Q: The target is a polyketide synthase dehydratase domain-containing protein from Xanthomonadaceae.

Target sequence: MTDFTIPADHPCLPGHFPGQPIVPGVVVLDRVLAAIEARYGALGALRMPQVKFLQPLLPEQTARIELQPAADAPDAPPRWRFRVLRDDILIASGEVHPECRASAEAPAG

Starting minibinder: MTLKEALKKYGKGGTFEVPVSKDTSLYLSLDKNDNLIVRRVRKGKVIKFVRIEKAKDVPPNQLPYLQ

Structure prediction before any mutation:
């Protein structure tokens, strides 16, 4: 499990939103990707075929990232389901898949 | 305002920046199929690339702030 907290002075917060700072969803997703790489190693290009944001995350609130790895085949790149929670409340969920385009060196499969 | 309209209006060349540290930012743009492209750039180098499909179905207040 990986926890993160966006401090109140984080540079993503000015202008999002004046008078009511909210952690931008793309910042939450960036932390999900960092958690995957920290646990499963460096990744090439990725796609997220589905992402849901259910509740806002505010500065100074601690979020927890839960990852569920899966693979379609033994030699296929892995994929993950993720959930982001605050005090057991679901903040965001989705899937992270490898980008299987010619933009990166293809694995042998 | 939609994400696409905001990127056209406030982006530099169709790209919107979300800073995450003094030397690192997330750059947001749309591809030809209106997928959200997020690039993590540190000191001018792209160090991560992710394509988010169906981004128009994500509530705008959960993506970058659109001025």
């Amino acid at each position: 499990m990986t926890d993160f907290t966006i401090p109140a002075d984080h540079p993503c917060l000015p202008g999002h939103f004046p008078g009511q700072p909210i952690v931008p969803g793309v910042v939450v997703l960036d932390r999900v990707l960092a958690a995957i790489e920290a646990r499963y190693g460096a990744l090439g290009a990725l796609r997220m075929p589905q992402v849901k944001f259910l509740q806002p995350l505010l500065p100074e609130q601690t979020a927890r990232i839960e990852l569920q790895p899966a693979a379609d085949a033994p030699d296929a790149p892995p994929r993950w389901r993720f959930r982001v929670l605050r005090d057991d409340i679901l903040i965001a969920s989705g899937e992270v898949h490898p980008e299987c385009r010619a933009s990166a060196e293809a694995p042998a499969g | 305002m939609t994400l696409k309209e905001a990127l056209k209006k406030y982006g530099k060349g169709g790209t919107f920046e979300v800073p995450v540290s003094k030397d690192t930012s997330l750059y947001l743009s749309l591809d030809k199929n209106d997928n959200l492209i997020v690039r993590r750039v540190r000191k001018g180098k792209v160090i991560k690339f992710v394509r988010i499909e169906k981004a128009k179905d994500v509530p705008p207040n959960q993506l970058p702030y659109l001025q």

A: Every structure and effect here is computed, and none has been confirmed by experiment.

Q: The first candidate makes the changes K48M and Y65N in the binder. What happens?

A: Predicted binding is essentially unchanged, so the starting design remains the template, the base for further changes. On the binder's fourth strand, methionine trades lysine's salt bridge to target E37 for packing against target L33 and L43. In the binder's tail, tyrosine lies against target G15, H16 and F17, whereas asparagine only grazes F17. The new packing may offset the losses.

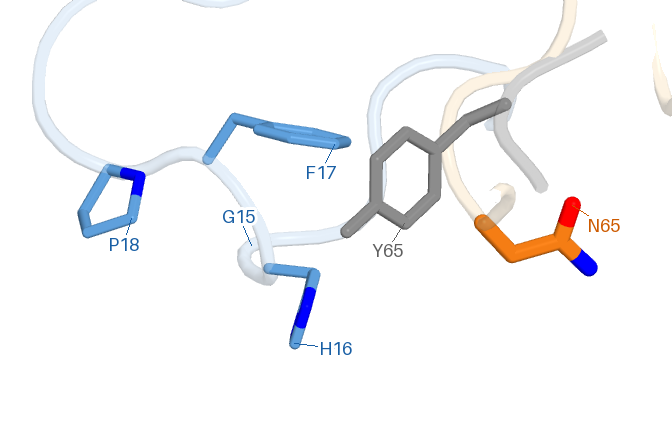
Y65N beside target G15, H16, F17 and P18, with the old side chain gray, the new one orange and target residues blue. Dashes in these pictures mark polar contacts in a single prediction; some don't hold up in repeat predictions, and the text doesn't count them.

Q: What about N61Q, also in the tail?

A: It is predicted to be neutral and is not kept. Asparagine rests against target F17, while the longer glutamine only brushes that ring and its surroundings, suggesting this contact contributes little.

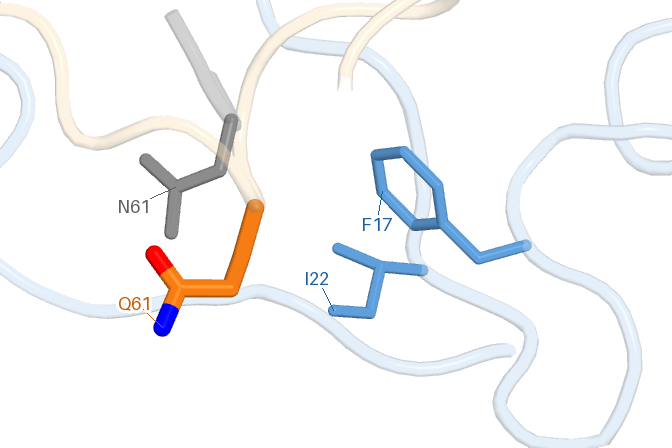
N61Q with target F17 and I22.

Q: And L28K with K48E?

A: The modelled interaction gets weaker, and the pair is dropped. Lysine on the binder's second strand still meets target V26, as leucine does. Glutamate at 48, however, replaces a salt bridge with a negative charge close to target D30 and E37, and the binder shifts. Repulsion from that acidic helix is a plausible cause, though L28K may contribute.

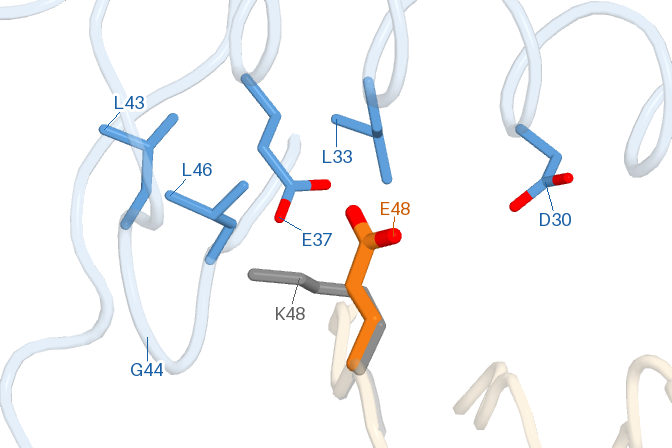
K48E near target D30, L33 and E37.

Q: How do K8E, K48R and F49R fare together?

A: Predicted binding is improved, and this becomes the template. Arginine at 48, with its broad charged tip, bridges to both target D30 and E37 while lying against L33. Arginine at 49 gives up phenylalanine's packing on target A45, keeps the backbone hydrogen bond to L46 and adds a salt bridge to E99. Position 8, in the binder's first helix, has no lasting target contact either way. Better charge pairing probably helps, but no change is tested alone.

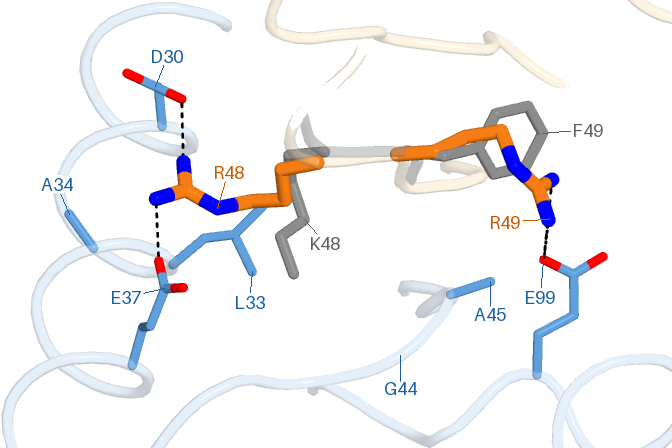
K48R and F49R with target D30, L33, E37, A45 and E99.

Q: What do V20I, E53P and Y65W do?

A: Together they are predicted to be harmless, but bring no gain and are set aside. On the binder's first strand, isoleucine loses valine's hydrogen bond and packing with target H10. Proline at 53 stays against target P49 but loses the salt bridge to R47 and, lacking an amide hydrogen, the backbone bond to M48. Tryptophan finds no stable contact, and the pose shifts. The contacts do not explain why these losses cost so little.

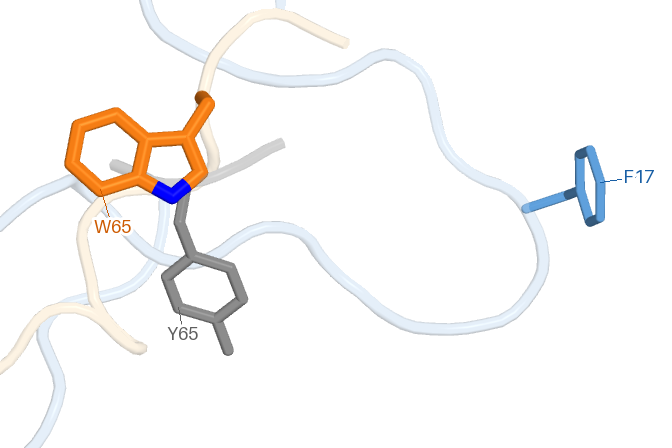
Y65W with target F17.

Q: Next come R48Y, R49L and E53I.

A: This candidate underperforms the template in silico. Tyrosine hydrogen-bonds to target D30 and covers L33, while leucine and isoleucine preserve the backbone bonds to target L46 and M48. Yet all these side chains are uncharged, and their predecessors' salt bridges to target D30, E37, E99 and R47 disappear. That lost charge pairing likely accounts for the decline.

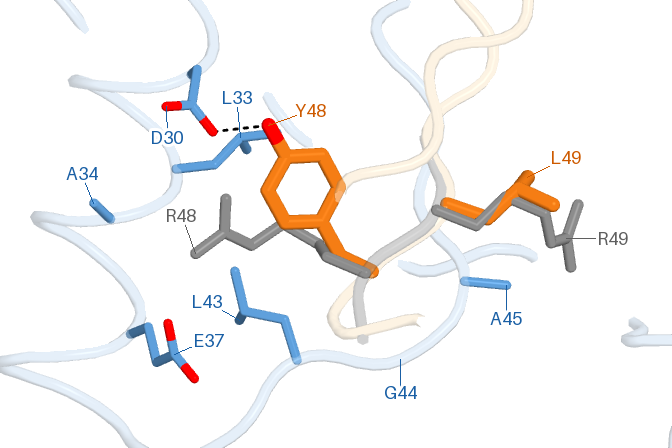
R48Y and R49L near target D30, L33, E37 and A45.

Q: What follows from R48K with I52E?

A: Predicted binding is sharply reduced. The binder adopts a different pose, in which neither residue holds on to the target. In the template, isoleucine sits against the hydrophobic target residues L29 and M48, a poor setting for a carboxylate. Since the starting design accommodates lysine at 48, I52E is the likelier cause.

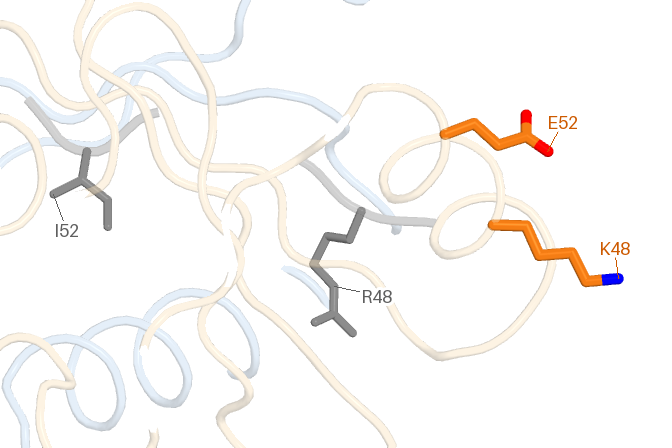
R48K and I52E, with the template overlaid on the candidate's pose and no target residue near enough to draw.

Q: And P64M on its own?

A: The modelled interaction gets stronger, making this the new template. Proline only grazes target H16, and methionine only grazes target P24. The clearer difference is next door: binder L63 exchanges its hydrogen bond to target H16 for backbone bonds to G25 and V26, and packs against V26. Removing proline's rigid ring may let the tail settle against the start of that target helix.

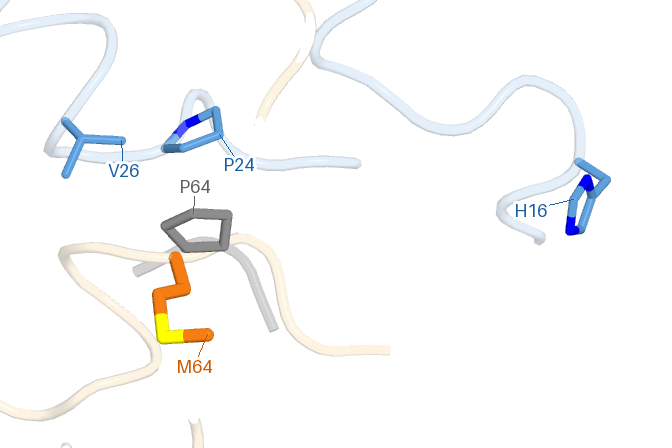
P64M with target H16, P24 and V26.

Q: How does R48H with I52V compare?

A: The pair is predicted to be deleterious, so the template stands. Histidine, shorter and mostly uncharged, touches target E37 but lacks arginine's salt bridges and its packing on L33. Valine still reaches target M48. The contacts point mainly to position 48, although the smaller side chain at 52 could matter too.

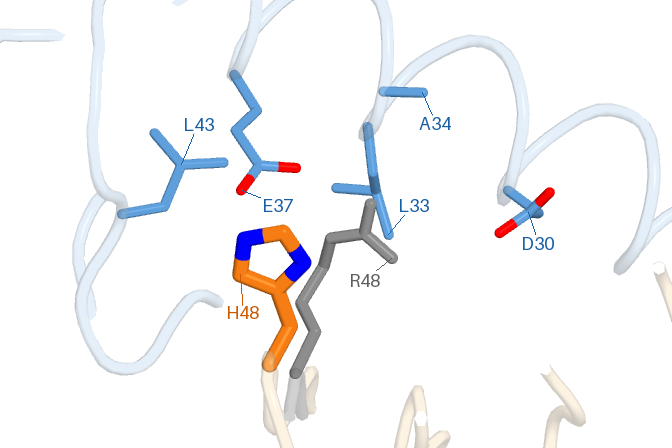
R48H facing target D30, L33 and E37.

Q: What about Y65P and L66P in the tail?

A: They outperform the template in silico and are carried forward. In the outgoing template, tyrosine touches target F17, P21 and P24, while leucine has no regular partner. Now proline 65 rests on target P24 and proline 66 on F17. Proline packs well against other rings and restricts the backbone, so the pair may hold the tail in a suitable shape.

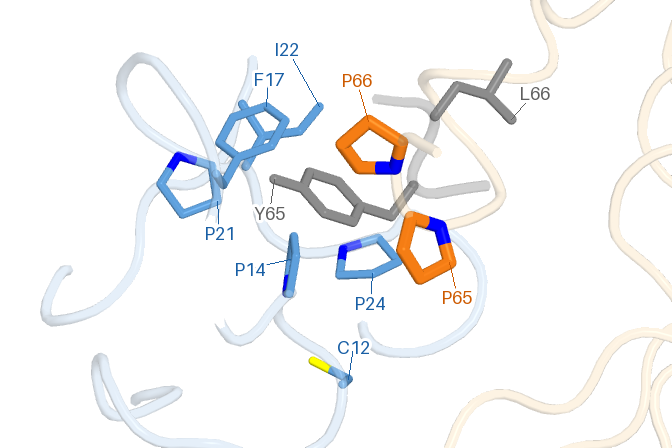
Y65P and L66P with target F17, P21 and P24.

Q: What is the effect of R49E with E53Y?

A: The modelled interaction becomes much weaker, and both are discarded. The backbone bonds to target L46 and M48 survive, and tyrosine lies against target R47 and P49, but the salt bridges to E99 and R47 are gone. An earlier candidate loses the bridge from position 53 at little cost, which makes the charge reversal at 49, near acidic target E99, the stronger suspect.

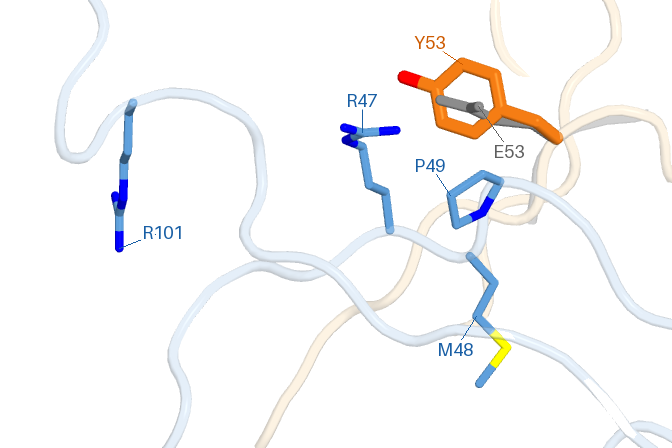
E53Y with target R47, M48, P49 and R101.

Q: And R48P, V50K and P65E?

A: This set is predicted to be strongly harmful. The binder docks differently, with positions 48 and 50 disengaged, and glutamate 65 merely skims target F53 instead of resting on P24. In the template, binder V50 nestles among target L33, L46, R47 and M48. Lysine would bring charge into that largely hydrophobic spot, while proline removes arginine's salt bridges and can distort the strand. Either could dislodge the binder.

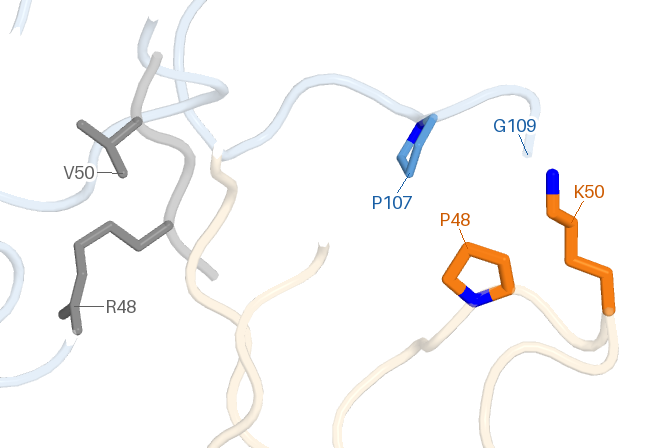
R48P and V50K, with the template overlaid on the candidate's pose, near target P107 and G109.

Q: Does S21A make a difference?

A: Predicted binding stays about the same, as does the template. Serine and alanine at this first-strand position both make only glancing contact with target P11, so the hydroxyl appears dispensable.

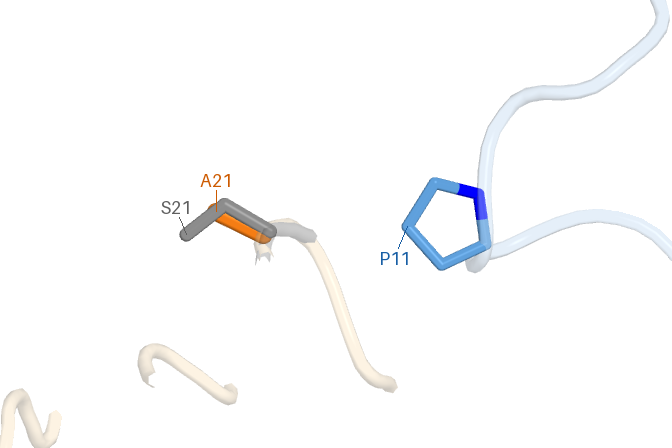
S21A beside target P11.

Q: How about P19K, I52Y and P66V?

A: The combination underperforms in silico and is not adopted. Lysine keeps proline's packing on target P11 and backbone bond to C12, and tyrosine still touches target M48. Valine makes only light contact with target F17, where proline packs. That loss, or a poor fit of the bulky tyrosine, may be responsible, but the contacts do not settle it.

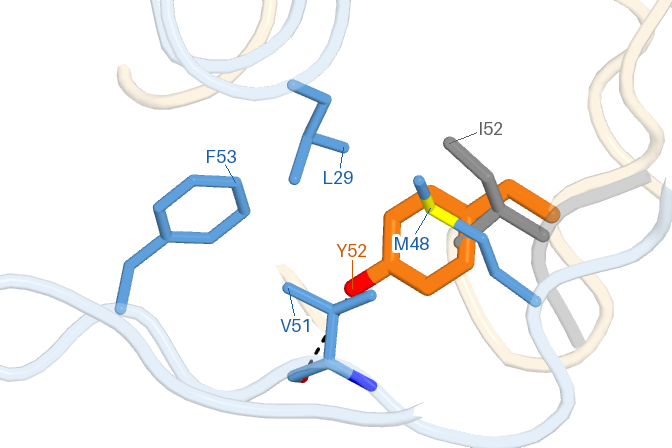
I52Y among target L29, M48, V51 and F53.

Q: What happens with P19A and R40V?

A: Predicted binding falls steeply, and the template is retained. Alanine keeps the backbone bond to target C12 but no longer packs on P11. On the binder's third strand, valine can scarcely reach target D30, with which arginine packs and forms a salt bridge. Both losses may count, and their shares cannot be separated.

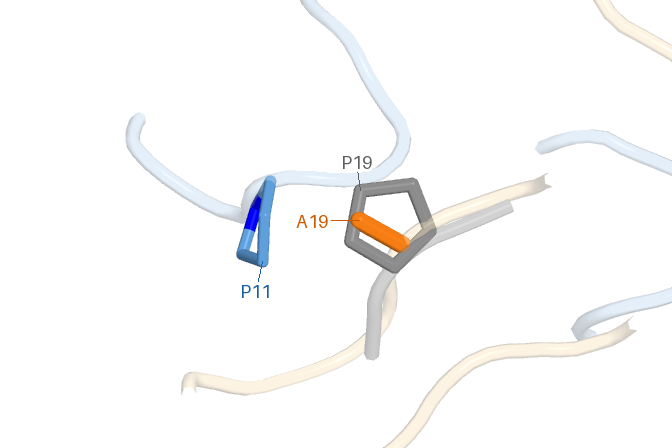
P19A beside target P11.

Q: And K54G, in the loop after the fourth strand?

A: It is predicted to be highly deleterious and is rejected. Lysine hardly touches target P49, and glycine actually gains a backbone bond to target M48, so the contacts offer no explanation. Glycine's flexibility might unsettle the end of the strand.

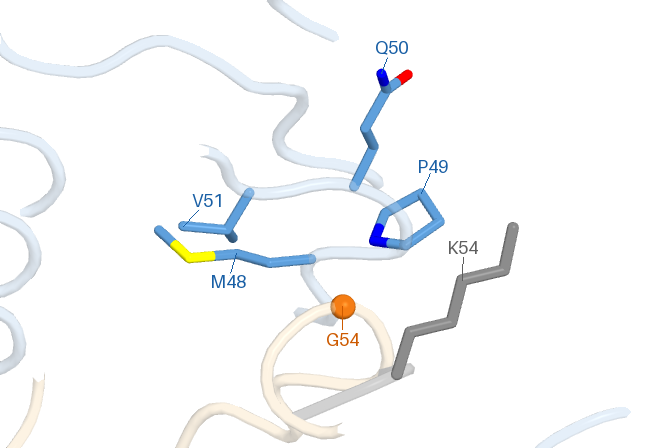
K54G with target M48, P49, Q50 and V51.

Q: How do V20A, R48A and L63F turn out?

A: They weaken the modelled interaction and are left out. Phenylalanine reproduces leucine's contacts with target G25, V26 and F53. Alanine at 20 keeps a hydrogen bond to target H10 but packs on D30 instead, and neighboring binder P19 loses its backbone bond to target C12. Alanine at 48 forfeits the salt bridges and packing on the target helix, although binder R40 picks up target E37 and L33. The two alanines seem the likelier causes.

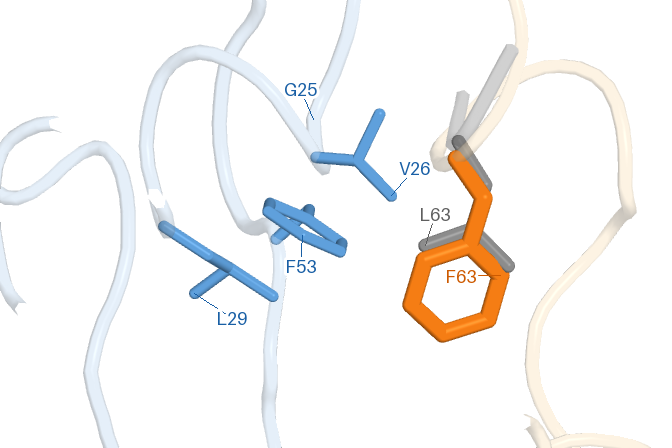
L63F with target G25, V26, L29 and F53.

Q: What about V20L?

A: This change is predicted to be neutral, and valine stays. Leucine still packs against target H10 but loses the hydrogen bond, which suggests that bond is not essential.

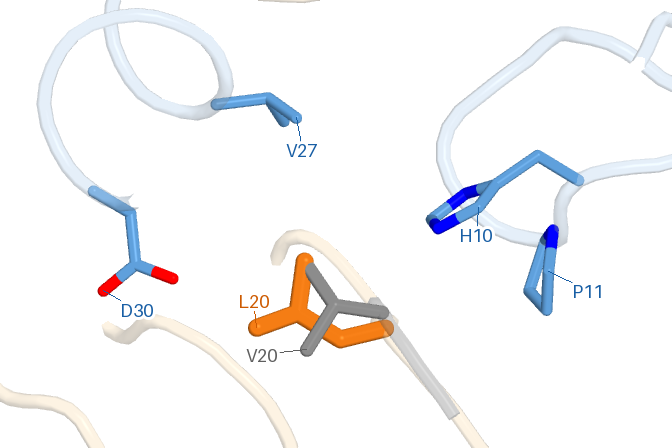
V20L with target H10, P11, V27 and D30.

Q: Which design is best overall?

A: The template carrying K8E, K48R, F49R, P64M, Y65P and L66P. Its predicted binding is greatly improved over the start, and its interface is modelled with confidence.

Final sequence: MTLKEALEKYGKGGTFEVPVSKDTSLYLSLDKNDNLIVRRVRKGKVIRRVRIEKAKDVPPNQLMPPQ

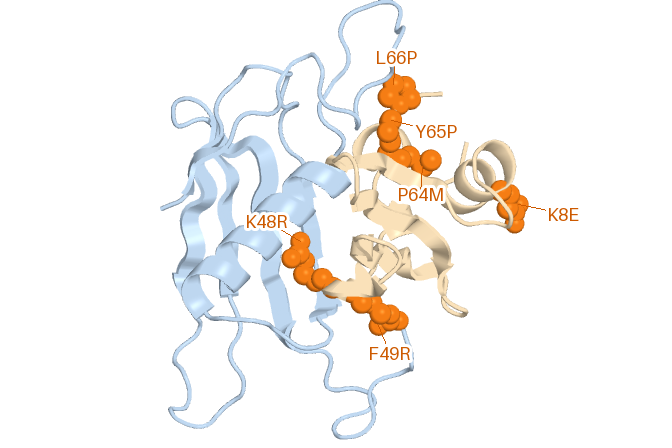
The final complex, with the target pale blue, the binder pale orange and side chains that differ from the start as orange spheres.

Q: What does this target want from a binder?

A: The predictions favor a strand, binder positions 49 to 53, whose backbone pairs with target L46 and M48. They favor hydrophobic side chains beneath it, V50 against target L33 and L46 and I52 against target M48. Around these they favor arginines: binder R40 and R48 facing target D30 and E37, and binder R49 and R51 facing target E99.

They also favor a tail with binder L63 against target G25 and V26, methionine over proline at 64, and prolines at 65 and 66 meeting target P24 and F17. Binder P19 adds packing on target P11, while positions 20, 21 and 61 tolerate conservative changes.

The predictions disfavor glycine at 54. Judging from combined changes, where individual blame is less certain, they also disfavor acidic residues at 48 or 49, charges at 50 or 52, and replacing the arginines at 40 or 48 with short side chains.